# Shaping a minibinder against HsaB

The target is HsaB, the reductase subunit of a flavin-dependent monooxygenase.

Target sequence: MTTVATDALPRDLALRRAFSVYPTGVVALAAHVDDRAVGMAVNSFTSISLEPALVAVSAARSSKTWPILRAVPELGMSVLAAHHEPLSRSLSSREGDRFGTHGWQRTDAGAVLIADAALWLTCRLHSTFDGGDHEIALFEIADITVFDDVEPLVFQQSRYRSIATAETS

Starting binder: MSRRSRRVVEAFRELFENSETIDDIDRDDARRIAAEGGLSEEELDDLYGGYNTVVLQAGDEDAAREYFLEQLEYLLRRR

Structure prediction before any mutation:
């Protein structure tokens, strides 16, 4: 914390600016609920444990979408590719089909997985924790599919970015 | 909050109501409105950054819009 920075910006915005230095991926959380696909994009995904196999996400308590997704029997998590930036933006839309023309598939248990993603996980809620204005959720992984040679979508300095692929051969 | 500041907040509220996402807002319009309130380009960028981050925390444009307007009001009160 610096005295000059806190005087120039609101505290919350200053904290977000500071946190934004740390690059993240973007993950679509999605499931088929009441005959439609429901989803949201988050940048809070992290791997937690290998045994049991756990990942974590957090979501704001103000979210209207997260309460729906956290309650599903099985949740799809898709690590988004650089070309999914438009989908990541539309996954917050007020109205209409958040998925638009982007492809997805549904598992038998109702998880929704985004086509052409870098990684698919199907997950089951394990436990939750109080994160202040967020809820932190641990999920146990049920199934994994990894896709080679997919450039990830990156979020850093509060902007979408991509990683340039160097030629490996 | 001054009469000018209230007009700036309401102008952004109107821009949001006519848009699906913040990317639909003409950035030149946003700049003009922000400048009327005395905000720098950097402060406007910070407001956009906060909006984009809340979208990835809450998954709702309404939550992101509310956050933007709250931070805008804070910045305007310091004028």

All structures here are computed rather than measured, as is every verdict on whether a swap strengthens, weakens or preserves binding.

## The end of helix 3

The first mutant puts valine in place of the binder's Gln57, and predicted binding is weaker than for the starting design. Glutamine hydrogen-bonds to the target's Arg16 and rests against its His134. Valine keeps only the main-chain hydrogen bond to target Ala60, which suggests that this site wants a polar side chain.

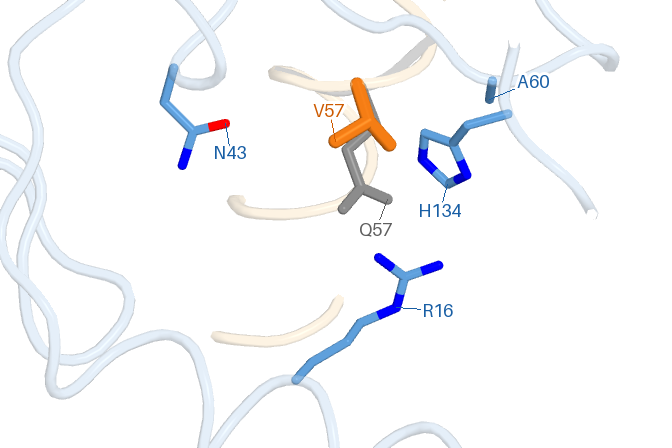
Valine in place of Gln57 near target Arg16, Ala60 and His134, with the old side chain gray, the new one orange and target residues blue. Only one of the repeated predictions is pictured each time, with dashes for its possible hydrogen bonds; a bond that most other predictions lack is treated as absent in the text.

Next door, glycine in place of Ala58 is expected to hurt. Alanine sits against target Ser63 and hydrogen-bonds to it through the backbone, whereas glycine only grazes that surface. The methyl group probably both fills space and steadies the end of the helix.

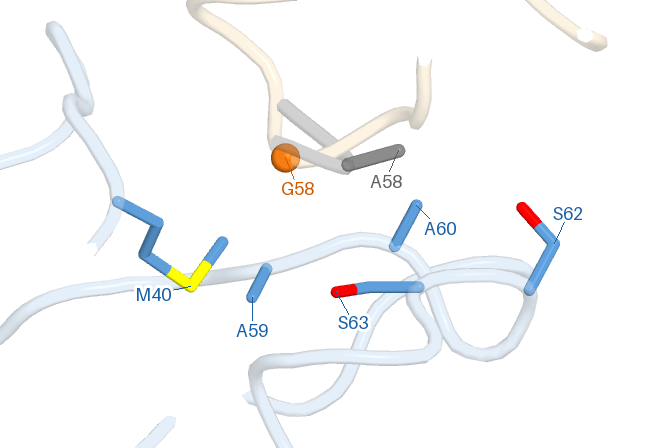
Glycine in place of Ala58, with target Met40, Ala60 and Ser63.

With alanine in place of Val55, the predicted effect is negative. Valine leans on target Ser92, which alanine hardly reaches. The binder's Gln57 and Ala58 also lose their packing with the target, so the valine may help seat this whole turn. The starting design remains the current lead.

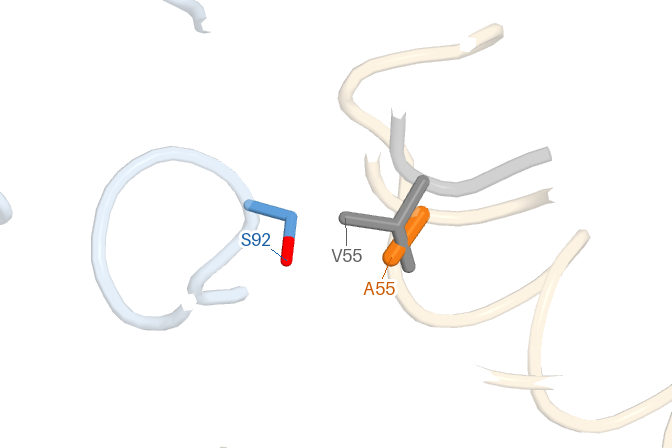
Alanine in place of Val55, beside target Ser92.

## The loops around positions 20 and 59

One mutant combines aspartate in place of Glu20, leucine in place of Gly50 and alanine in place of Gly59, and it is inferior by the score. Asp20 gains hydrogen bonds to the target loop around Ser93, and Leu50, on helix 3, reaches target Leu13. The new alanine meets target Met40 but lacks the glycine's backbone hydrogen bond to target Arg98. This mutant alone cannot say which swap is responsible.

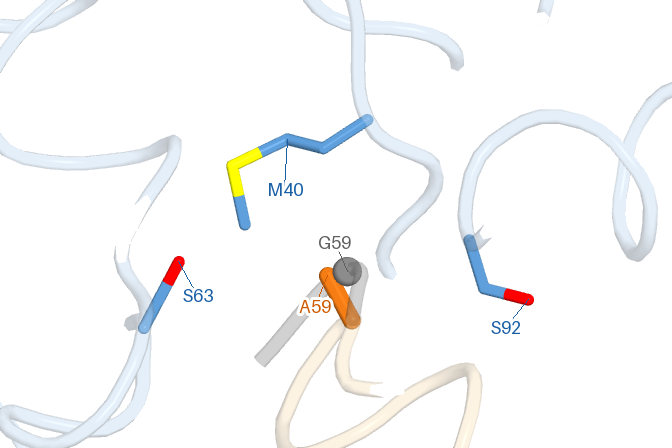
Alanine in place of Gly59, with target Met40, Ser63 and Ser92.

Taken alone, aspartate in place of Glu20 makes predicted binding stronger. The glutamate only brushes target Arg94, while the shorter aspartate lies against target Ser93 and hydrogen-bonds to it and to the Arg94 backbone. This mutant becomes the current lead, and the preceding setback presumably comes from the swap at 50, at 59 or both.

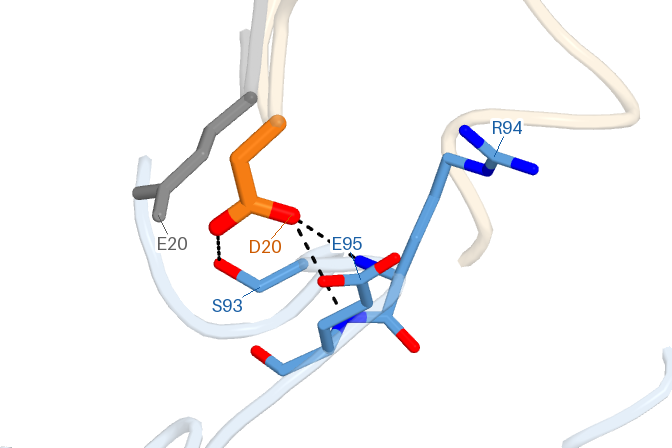
Aspartate in place of Glu20, beside target Ser93, Arg94 and Glu95.

## Helix 4 and the loop before it

Tryptophan in place of Tyr74 leaves predicted binding about the same. On helix 4, tyrosine covers target Pro10, and the larger ring extends to the target's Ala8 and Leu9. Meanwhile binder Gln71 loses touch with target Leu13, perhaps offsetting the gain. Tyrosine stays in the current lead.

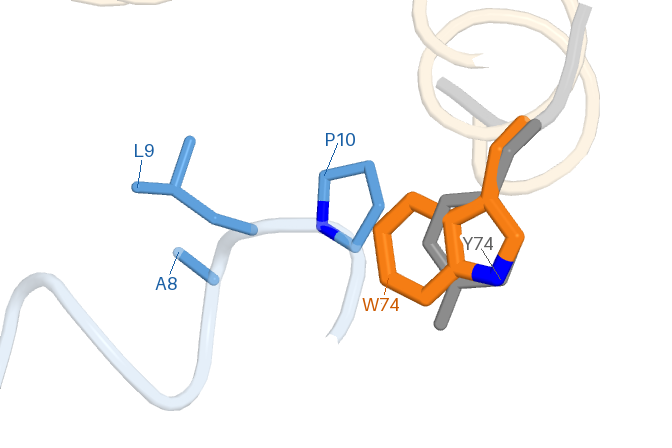
Tryptophan in place of Tyr74, with target Ala8, Leu9 and Pro10.

Threonine in place of the binder's Asp60 has a strongly negative predicted effect. From its loop, the aspartate forms a salt bridge with target Arg98 and hydrogen-bonds to the target's Thr65 and Lys64 backbone. Threonine does none of this, and binder Gly59 also lets go of Arg98. The carboxylate seems to anchor the loop to this basic patch.

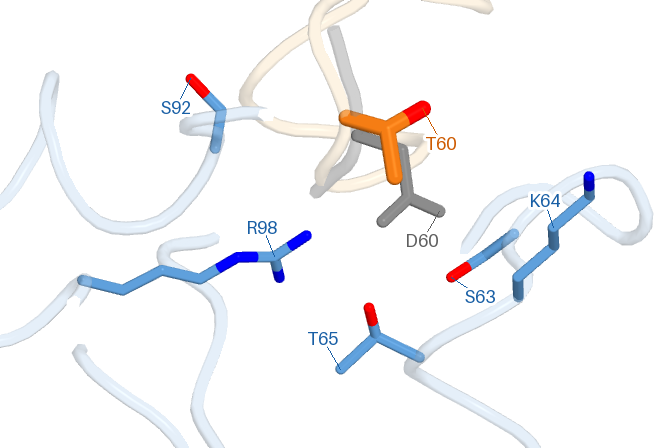
Threonine in place of Asp60, with target Lys64, Thr65, Ser92 and Arg98.

## The rim of the interface

Glutamate in place of Ser19 is expected to hurt. Either residue only skims target Arg94, but in the mutant the neighboring Asp20 loses its hold on target Ser93 and Arg94. The cost is probably indirect, through a shift in the binder's loop.

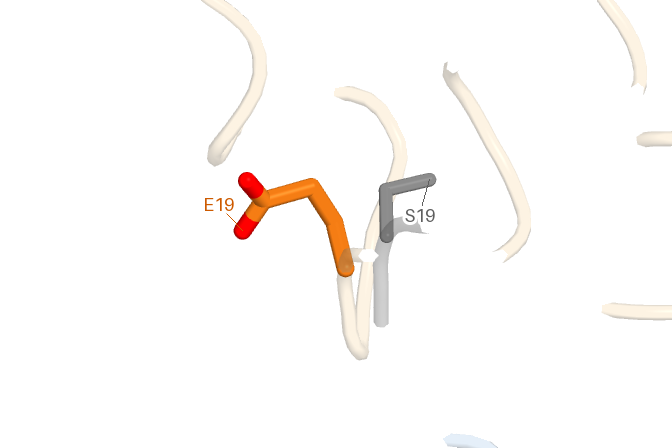
Glutamate in place of Ser19, with no target residue near enough to draw.

Aspartate in place of Glu43, on helix 3, is about level by the score. The glutamate scarcely reaches target Ala8, and the aspartate has no consistent partner. Nearby, binder Asp45 gains a salt bridge to target Arg159 as binder Glu42 loses its bridge to target Arg17. Neither rim swap is kept.

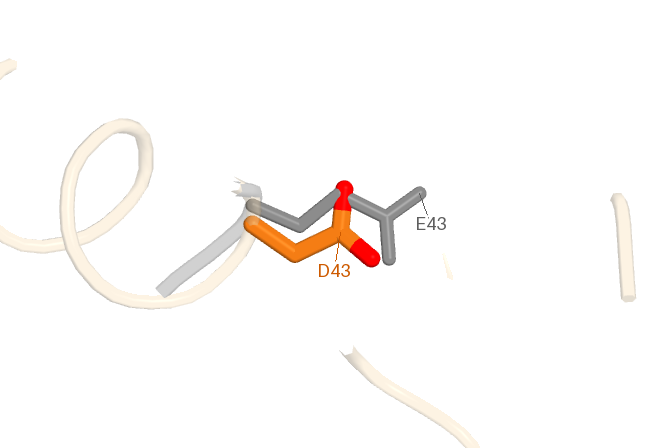
Aspartate in place of Glu43, with the old binder overlaid on the new pose and no target residue near enough to draw.

## The helix 3 tip against target Ala60

With glutamate in place of Ala58, predicted binding is weaker. The local contacts do not explain this, since glutamate keeps the backbone bond to target Ser63 and adds hydrogen bonds there and to target Ser62. Fitting the long side chain may shift the binder, as its Asp20 and Thr53 both lose contacts.

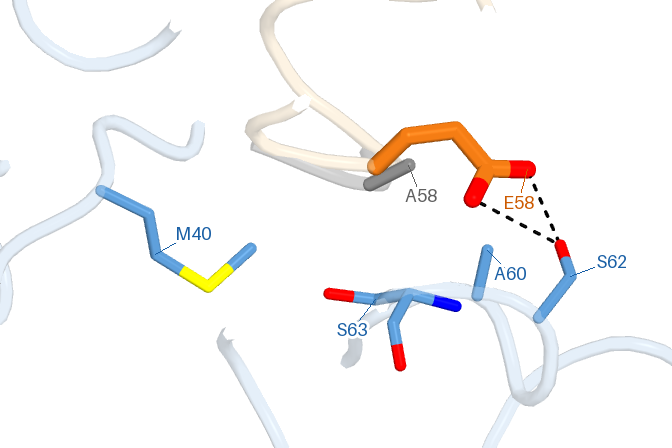
Glutamate in place of Ala58, with target Ala60, Ser62 and Ser63.

Aspartate in place of Gln57 is expected to help. The main-chain bond to target Ala60 persists, the hydrogen bond to target Arg16 becomes a salt bridge, and a new hydrogen bond reaches target His134. A short acid appears to suit these partners better than a neutral amide, while valine engages neither. The current lead now carries Asp20 and Asp57.

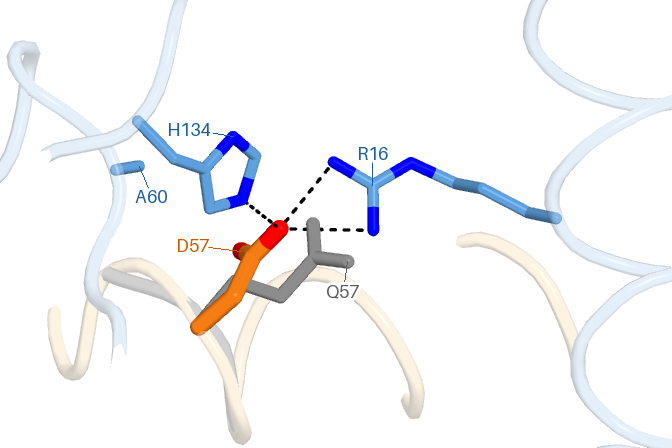
Aspartate in place of Gln57, with target Arg16, Ala60 and His134.

## The faces of helices 3 and 4

Phenylalanine in place of Tyr67 has a roughly neutral predicted effect and is not adopted. The ring still lies across the target's Asp12, Leu13 and Arg16, but the hydrogen bond to the Leu13 backbone disappears with the hydroxyl. The ring apparently matters more than that bond.

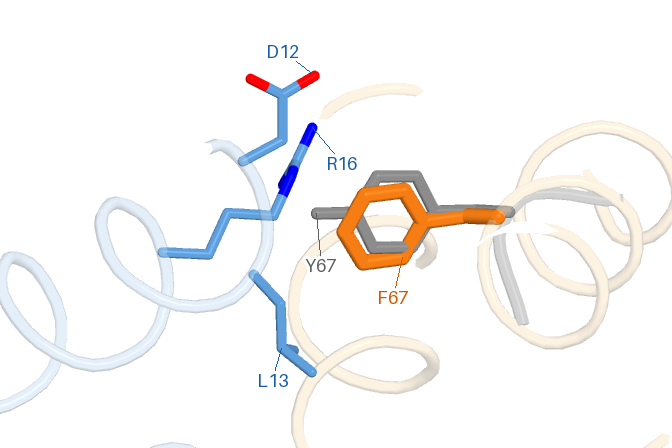
Phenylalanine in place of Tyr67, with target Asp12, Leu13 and Arg16.

Threonine in place of Ala58 leaves predicted binding essentially unchanged, so alanine stays. Both make the same contacts with target Ser63. Taken with glycine and glutamate, this suggests that the position wants a side chain, but a small one.

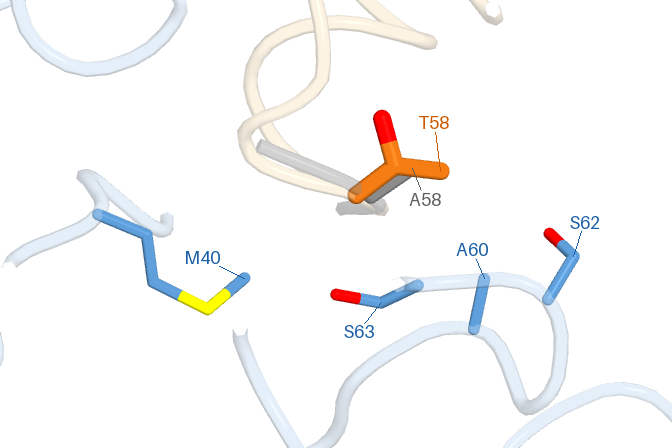
Threonine in place of Ala58, with target Met40, Ala60, Ser62 and Ser63.

Methionine in place of Leu75 is expected neither to help nor to hurt. It settles against target Pro10, which leucine touches only lightly in the current lead. Closer contact at this edge seems to add little, and leucine is retained.

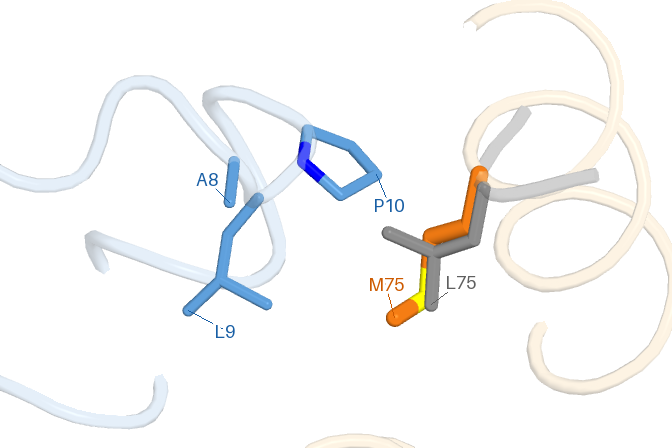
Methionine in place of Leu75, with target Ala8, Leu9 and Pro10.

With asparagine in place of Val55 and phenylalanine in place of both Gln71 and Tyr74, predicted binding is much weaker. Asn55 adds a hydrogen bond to target Ser92. Phe71 keeps target Leu13 but gives up target Pro10, while Phe74 spreads from that proline to the target's Ala8, Leu9 and Leu13. Elsewhere, the binder's Glu42, Asp46 and Asn52 lose contacts. A polar group at 55 or crowding between the rings could be costly, but the effects cannot be separated.

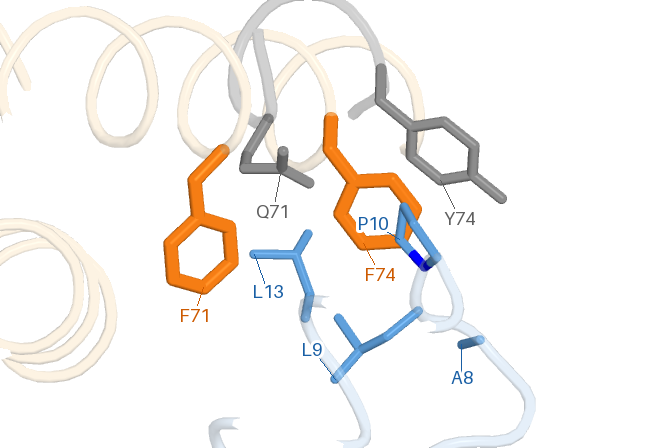
Phenylalanine in place of both Gln71 and Tyr74, with target Ala8, Leu9, Pro10 and Leu13.

Another mutant has aspartate in place of Thr53, phenylalanine in place of Tyr67 and tryptophan in place of Tyr74, and it is superior by the score. Asp53 stays against target Arg16 and hydrogen-bonds to target Ser158, giving up threonine's hydrogen bonds to that arginine and its contact with target Phe155. Phe67 keeps the ring contacts, Trp74 adds target Leu9, and binder Asp20 regains contacts with target Ser93 and Arg94.

Each aromatic swap is about neutral alone, which points toward Asp53, but that swap is never isolated and the gain may need the combination. All three pass into the current lead.

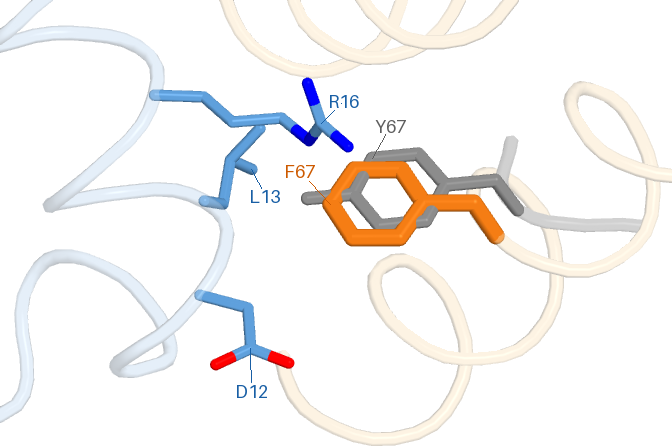
Phenylalanine in place of Tyr67, beside target Asp12, Leu13 and Arg16.

Putting glutamine back in place of Asp57 has a negative predicted effect. The salt bridge to target Arg16 reverts to a hydrogen bond, and the hydrogen bond to target His134 is lost. This supports the value of a carboxylate here even with Asp53 nearby, and Asp57 stays.

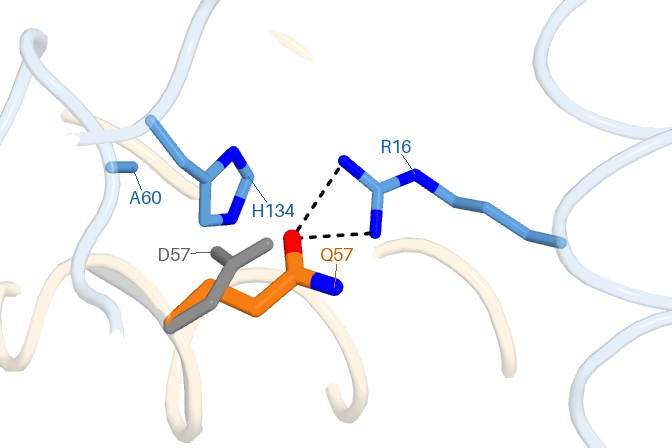
Glutamine in place of Asp57, with target Arg16, Ala60 and His134.

## The whole interface

The best design carries Asp20, Asp53, Asp57, Phe67 and Trp74. Its predicted binding is much stronger than that of the starting design, and its interface is modelled with confidence.

Final binder: MSRRSRRVVEAFRELFENSDTIDDIDRDDARRIAAEGGLSEEELDDLYGGYNDVVLDAGDEDAAREFFLEQLEWLLRRR

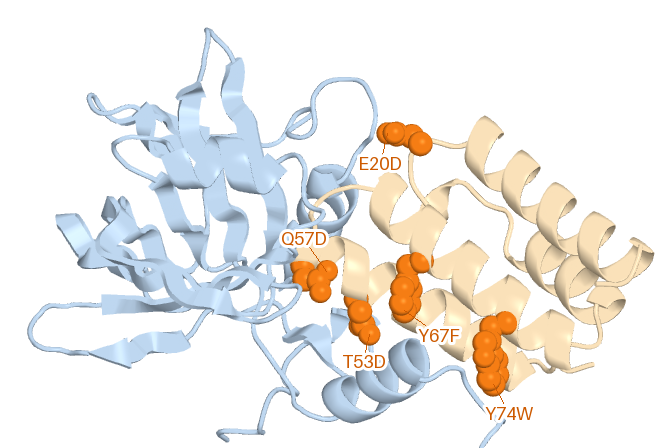
The final complex, with the target pale blue, the binder pale orange and the side chains that differ from the start as orange spheres.

The predictions favor short acidic side chains facing HsaB's basic and polar groups. Binder Asp57 pairs with target Arg16 and His134, binder Asp60 with target Lys64, Thr65 and Arg98, and binder Asp20 with the target's Ser93 loop. Aspartate at binder position 53 fits the pattern, though only as part of a combination.

Around these acids, they favor valine over alanine at binder position 55 and a small residue, alanine or threonine, at 58. Binder Leu56 nestles against target Ala41, Asn43 and Phe155, though no alternative is tested. On helix 4, tyrosine or phenylalanine at 67 and tyrosine or tryptophan at 74 serve about equally well against the target's N-terminal stretch.

The predictions disfavor removing the acid at 57 or 60, placing glycine or glutamate at 58, and placing glutamate at 19. They also disfavor replacing the glycines at 50 and 59 with leucine and alanine together, and combining Asn55 with phenylalanines at 71 and 74. New contacts at one position are best weighed against those lost across the rest of the interface.